User: The target is the acetolactate synthase small subunit from unclassified Chloroflexota.

Target sequence: MAENNSKKHTIIVWLEDEPGALNRVVNMFRRRAFNIESLSVGHTEETNISRMTLSVIGEDNHVEQITKNLYKLLEVVKVTDVTSEGALIRELAMVKVTADNPQSRSEIMQFAEIFKARVLDVANDSILLEAVGAEDEVDRLFGLLRRYGIKESVRTGRVAMARGSAAVAAI

Starting binder: MEKFFRMGINEKGKPAHLEVDSLPKNAEYLDHAKKDDLDYFFFEKDNRIYVRVYSKNGKPIPQ

Modelled complex:
Amino acid sequence: MAENNSKKHTIIVWLEDEPGALNRVVNMFRRRAFNIESLSVGHTEETNISRMTLSVIGEDNHVEQITKNLYKLLEVVKVTDVTSEGALIRELAMVKVTADNPQSRSEIMQFAEIFKARVLDVANDSILLEAVGAEDEVDRLFGLLRRYGIKESVRTGRVAMARGSAAVAAI
Amino acid sequence: MEKFFRMGINEKGKPAHLEVDSLPKNAEYLDHAKKDDLDYFFFEKDNRIYVRVYSKNGKPIPQ
Repeated sequence: MAENNSKKHTIIVWLEDEPGALNRVVNMFRRRAFNIESLSVGHTEETNISRMTLSVIGEDNHVEQITKNLYKLLEVVKVTDVTSEGALIRELAMVKVTADNPQSRSEIMQFAEIFKARVLDVANDSILLEAVGAEDEVDRLFGLLRRYGIKESVRTGRVAMARGSAAVAAI
Repeated sequence: MEKFFRMGINEKGKPAHLEVDSLPKNAEYLDHAKKDDLDYFFFEKDNRIYVRVYSKNGKPIPQ
């Protein structure tokens, strides 16, 4: 019997910068009960076009369904599933870690060095780190830091871009 | 090639890699990282962090 394997899919959506556009995408997901793992959006190099990176957990046929439904939205210009395309996938995260003694402060600083995380702030009993990297690398750093106590954290979720010299055709 | 160190503090009060000959007996594995063609494996013993750094292609391991 074939095993049903849900996996994380990474979908890039280009939208016109209209006031209702993001809301319509989110409502489409809500109405159809699609499971959004993360969403990141911002302006692009083209005037009036925004780029959204969606992470969705599901089977391949769910992604095909998501793509079809996104294209029904008037503001949606282009949708690309980059899950299997070798795209570069990155994430920015920040984490505030308890650091109330010299040894833990040293260990936190050394973890930051090894993971190439940036120290943003050092307080009496905490250290604030910024990590930019692959999602699994951020996961590993957070896991190692958990022993000290995480006061708060934030993660952008995946952002993605295809490798190589090809560019998205002008819209 | 491999090296081991404990995450510690040097004479100036700054973070330092305190080189050791081997991991403590019964050190608990925590996780790993791969950066710059080096593999880092993290362990805990007696509330201290030990690191095994491995270079499979002979690349020198920084101090």

All structures and outcomes here are computed, not measured.

Is G8A with F42K predicted to improve binding?

Expert: No, it makes predicted binding far worse, with no reliable pose. The binder's G8 backbone hydrogen-bonds to target S106 and Q110, while F42 rests on target F111, I114, F115 and L144. Alanine may crowd that close approach, and charged lysine suits a greasy patch poorly. The starting design remains the template.

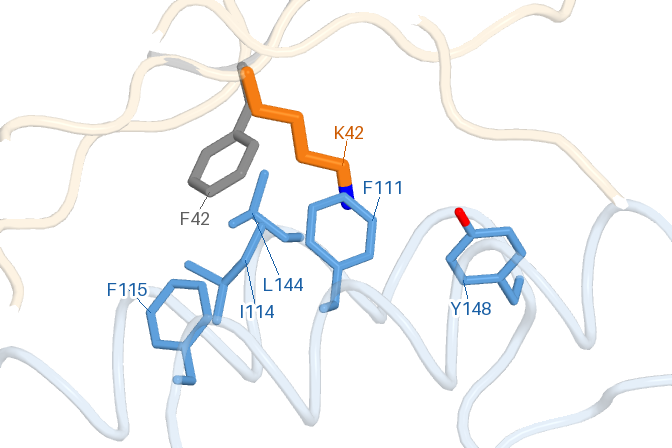
F42K overlaid on the earlier pose near F111, I114, F115 and L144, with the old side chain gray, the new orange and target residues blue. Each close-up shows one of several predicted models, with close polar atoms joined by dashes; the text follows the consensus of the predictions, so the two can differ.

User: What is the predicted effect of M7Q with G8L?

Expert: Decline, a steep one, leaving no trustworthy pose. In the template, M7 lies against target E107, Q110 and F111. Glutamine makes that side chain polar, while leucine adds bulk where glycine has none. Either could be responsible.

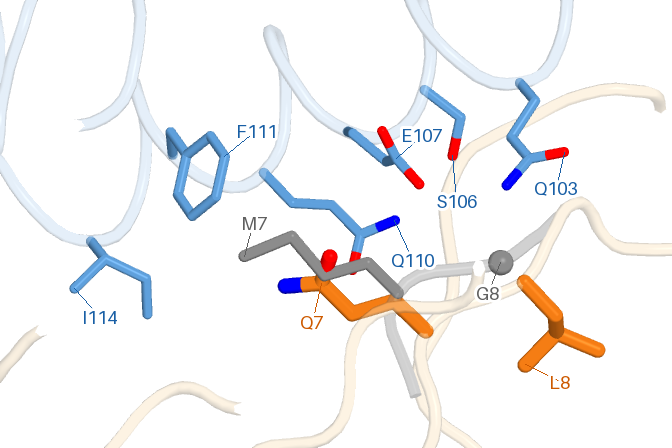
M7Q and G8L near target Q103, S106, E107, Q110 and F111.

User: True or false: relative to the template, G8I with D36A is expected to favor binding.

Expert: False; it strongly disfavors predicted binding, and the pose is uncertain. Alanine cannot keep D36's salt bridge to target K116. Every G8 replacement so far accompanies a lost pose, suggesting there is little room for a side chain.

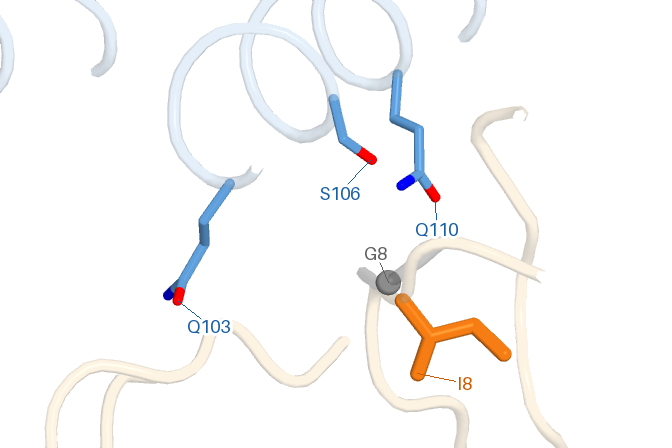
G8I beside target Q103, S106 and Q110.

User: Does F5M with A33R improve modelled binding?

Expert: No, it is much worse, and no dependable pose emerges. F5 only grazes target Q110 and I114, but A33 sits against target F115, where long, charged arginine may not fit.

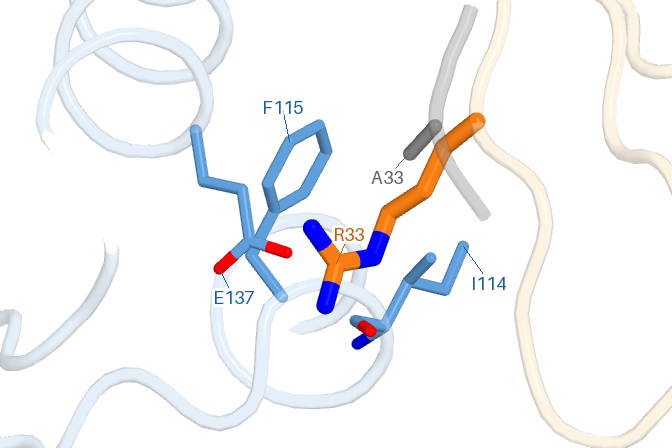
A33R near target I114, F115 and E137.

User: What verdict describes the predicted consequence of P15K with E44D?

Expert: Decline, and a large one, without a credible pose. P15 nestles against target S106, M109 and Q110, whereas E44 merely brushes target R147. Trading a compact, rigid ring for flexible lysine is the likelier cause.

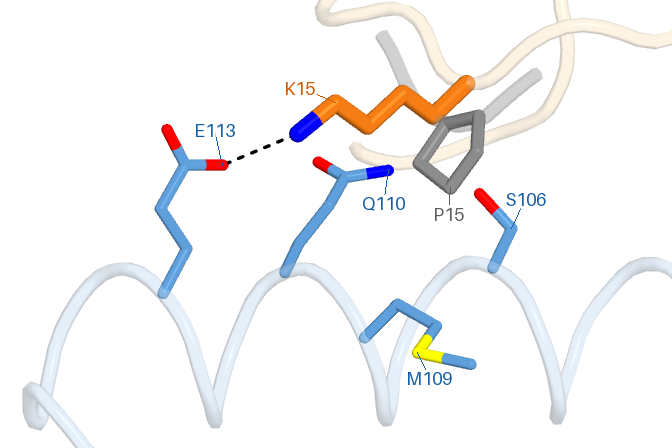
P15K near target S106, M109, Q110 and E113.

User: True or false: L38I with K45Y would favor predicted binding.

Expert: True, and this mutant becomes the template. Neither position touches the target consistently, before or after, and H32 even stops packing on target R140, so contacts don't explain the gain. Isoleucine and tyrosine both suit strands and might steady the binder's sheet.

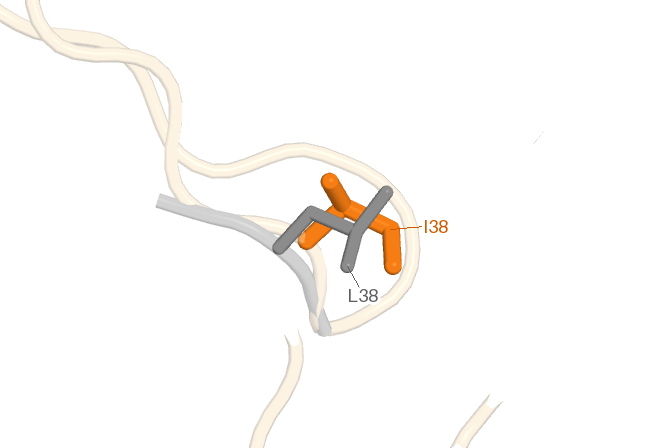
L38I, with no target residue close enough to draw.

User: Is P15N with L30M expected to improve binding?

Expert: No, predicted binding is far worse, and the binder has no convincing placement. Polar asparagine replaces the proline against target M109, and more flexible methionine replaces the leucine against target L144. Both hydrophobic contacts may suffer.

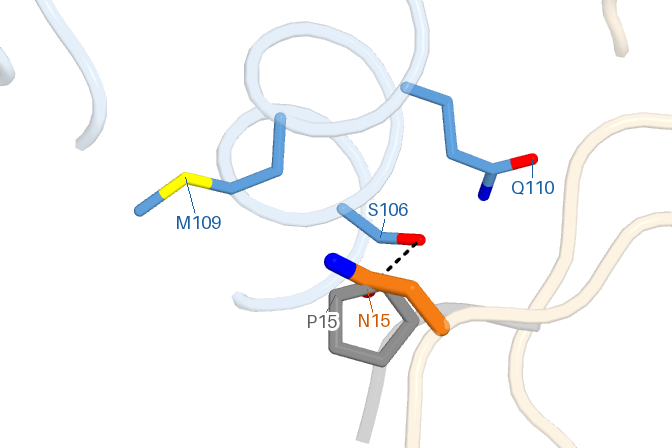
P15N beside target S106, M109 and Q110.

User: Sum up the computed effect of M7F with A16V.

Expert: Decline, by a wide margin. F7 reaches target I114 but lacks M7's backbone hydrogen bond to target Q103, and V16 loses A16's backbone bond to target Q110. Binder G8, I9 and L30 also part from target S106, P102 and L144, respectively. The added bulk seems to shift the binder.

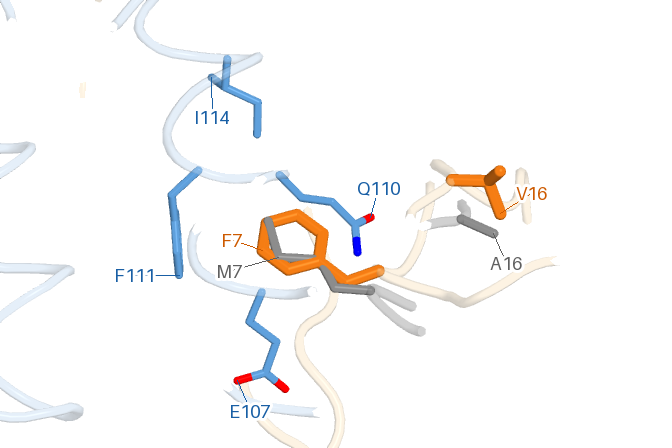
M7F and A16V near target E107, Q110, F111 and I114.

User: True or false: I9N with H17N should favor binding in the prediction.

Expert: False; it is heavily disfavored. N9 trades I9's packing on target P102 and S106 for a hydrogen bond to S106, and N17 bonds to target Q110, which H17 only skims. However, binder M7, G8 and A16 lose backbone bonds to target Q103 or Q110, and the new polar contacts apparently cannot compensate.

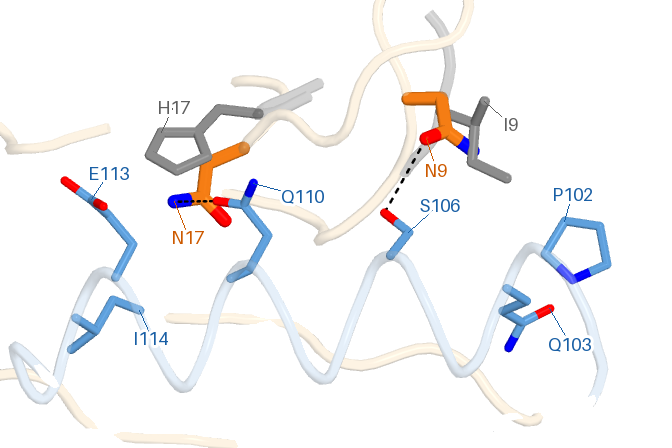
I9N and H17N near target P102, Q103, S106 and Q110.

User: Does I9L with A16R improve predicted binding?

Expert: No, it makes it much worse. L9 keeps I9's contacts and adds target Q103, but R16 loses the backbone bond to target Q110, and binder P15 leaves target M109. As with valine, a larger residue at 16 may displace this strand.

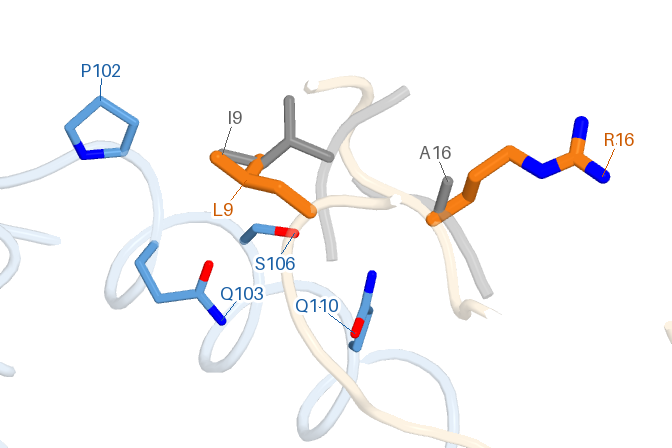
I9L and A16R near target P102, Q103, S106 and Q110.

User: Give a verdict on the modelled effect of F5I with I49Y.

Expert: Decline, a severe one, with the pose unresolved. F5 is peripheral, but I49 fits against target E107, F111 and R147, where tyrosine may be too large. Both F5 mutants lose their pose, though, so that phenylalanine could matter too.

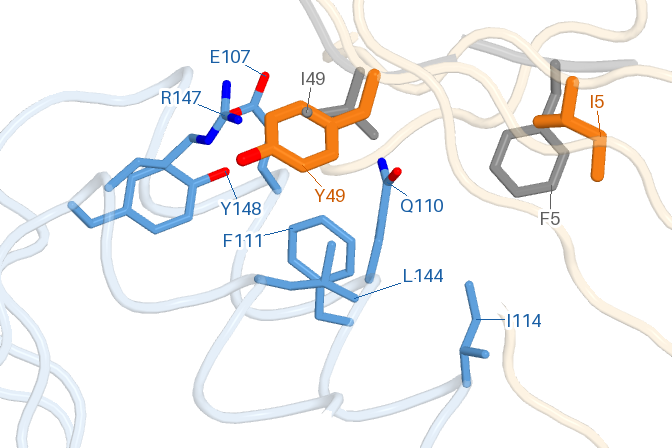
F5I and I49Y near target E107, Q110, F111, I114 and R147.

User: True or false: A16M with L30T is predicted to favor binding.

Expert: False; it is strongly disfavored and yields no reliable pose. Methionine enlarges the residue whose backbone bonds to target Q110, while shorter, more polar threonine probably covers target L144 less well than L30 does.

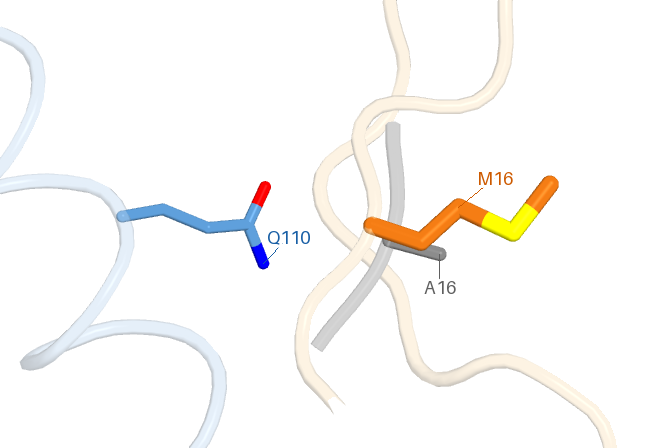
A16M beside target Q110.

User: Does N26G with K34L improve computed binding?

Expert: Yes, and both mutations join the template. Loop position 26 makes no lasting target contact, and L34, like K34, only grazes target E137. The contacts offer no explanation, though glycine might ease the loop's turn.

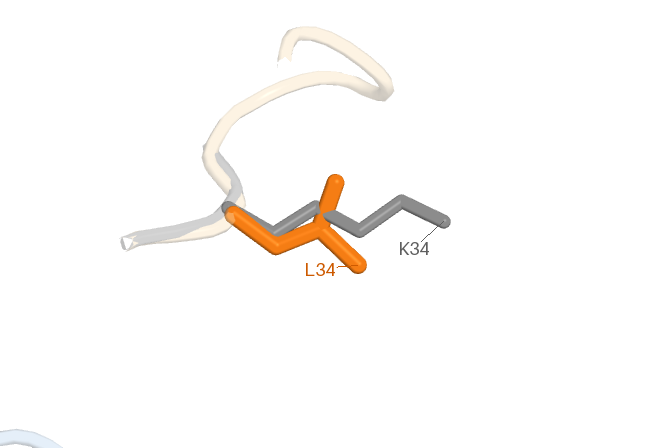
K34L, with no target residue near enough to show.

User: How does predicted binding respond to I9F with K35R?

Expert: Decline, a sharp one. F9 keeps I9's contacts and adds target Q103. K35 packs on target F115 and forms a salt bridge with target E137, whereas R35 lies against target K116, where like charges probably repel. Binder I49 also loses a backbone bond to target E107.

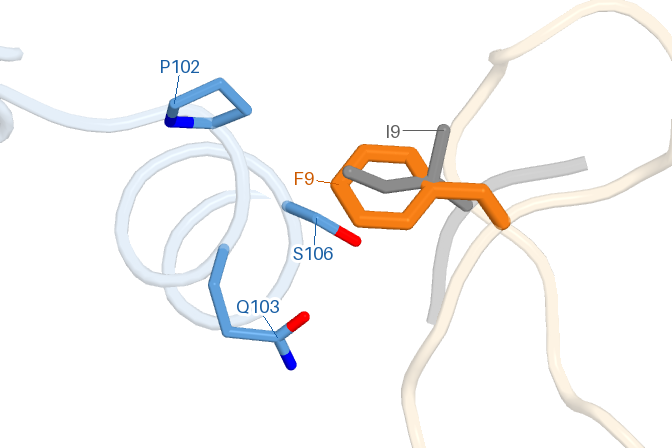
I9F beside target P102, Q103 and S106.

User: True or false: I9T with P15T would favor modelled binding.

Expert: False; it would disfavor it greatly. T9 hydrogen-bonds to target Q103 but stops packing on target S106. T15 bonds to S106 but gives up target M109, and binder G8 loses its backbone bond to S106. Nonpolar fit seems more valuable here than new hydroxyl groups.

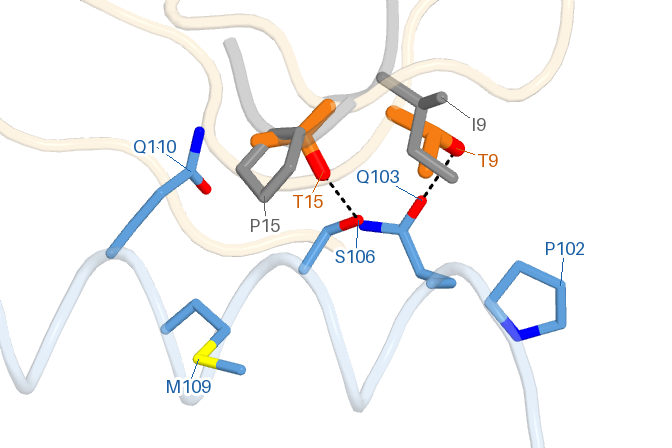
I9T and P15T near target P102, Q103, S106, M109 and Q110.

User: Is D31N with L34K predicted to improve binding?

Expert: No, it's roughly neutral, so the template stays. N31 exchanges D31's salt bridge with target R140 for a hydrogen bond to that residue's backbone, and still packs on R140 and L144. Binder E44 and N47 gain polar contacts with target R147, perhaps compensating. Position 34 remains marginal.

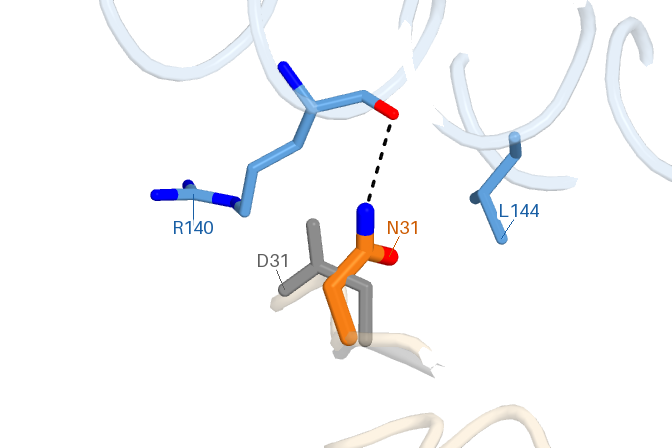
D31N beside target R140 and L144.

User: Describe the expected effect of P15S with F42M.

Expert: Decline, a large one. S15 hydrogen-bonds to target S106 but lacks proline's contact with target M109. M42 keeps target F111, F115 and L144 but misses I114, and binder D31 and H32 lose polar contacts with target R140. Thinner hydrophobic coverage is a plausible cause.

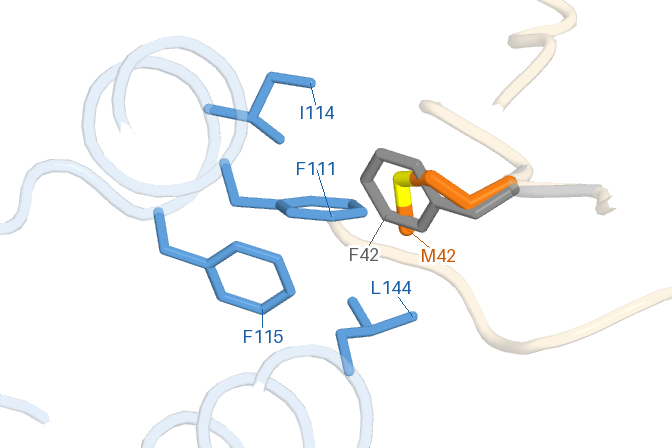
F42M among target F111, I114, F115 and L144.

User: True or false: H32W with V51L is expected to favor binding.

Expert: True, and this mutant becomes the template. H32 hydrogen-bonds to target R140; W32 bonds to it through its own backbone and also packs against it, as suits a broad aromatic ring beside arginine. L51 just reaches target I114, whereas V51 has no stable contact. Binder K35 switches its salt bridge from target E137 to E113, and D31 loses its bridge to R140. Neither mutation can be credited alone.

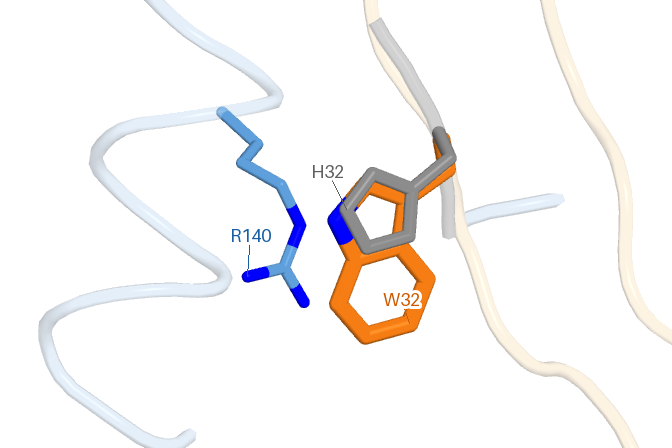
H32W beside target R140.

User: Which design is best overall?

Expert: The one carrying N26G, H32W, K34L, L38I, K45Y and V51L. Its predicted binding is far better than the starting design's, and its modelled interface is confident.

Final binder: MEKFFRMGINEKGKPAHLEVDSLPKGAEYLDWALKDDIDYFFFEYDNRIYLRVYSKNGKPIPQ

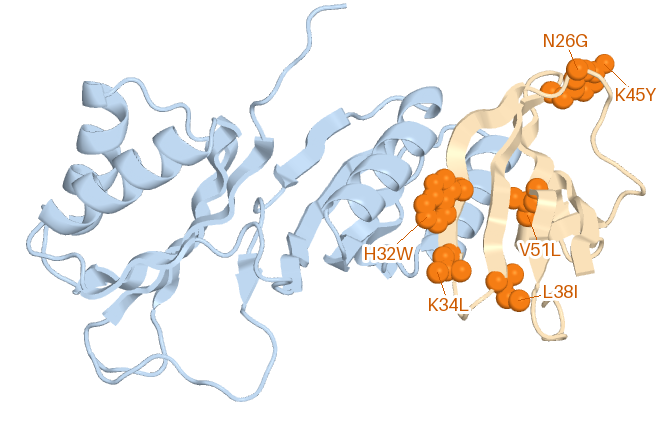
The final complex, with the target pale blue, the binder pale orange and the changed side chains as orange spheres.

User: What does this target want from a binder?

Expert: The predictions favor strands lying close against the target's helices. Small binder residues G8 and A16 bring backbone hydrogen bonds to target S106 and Q110, flanked by nonpolar M7, I9 and P15. Aromatic F42 covers target F111, I114, F115 and L144, supported by L30, A33, Y40 and I49. At the rim, binder W32 packs on target R140, while K35 and D36 complement target E113 and K116. The charge on D31 appears dispensable.

The predictions disfavor bulk at binder positions 8, 16, 33 and 49, polar replacements for the nonpolar contacts, even when they add hydrogen bonds, and arginine at 35. Even hydrophobic swaps at 7, 9, 30 and 42 occur only in poorer mutants, while gains come with changes at the rim or away from the interface. Because mutations come in pairs, these preferences for individual positions remain inferences.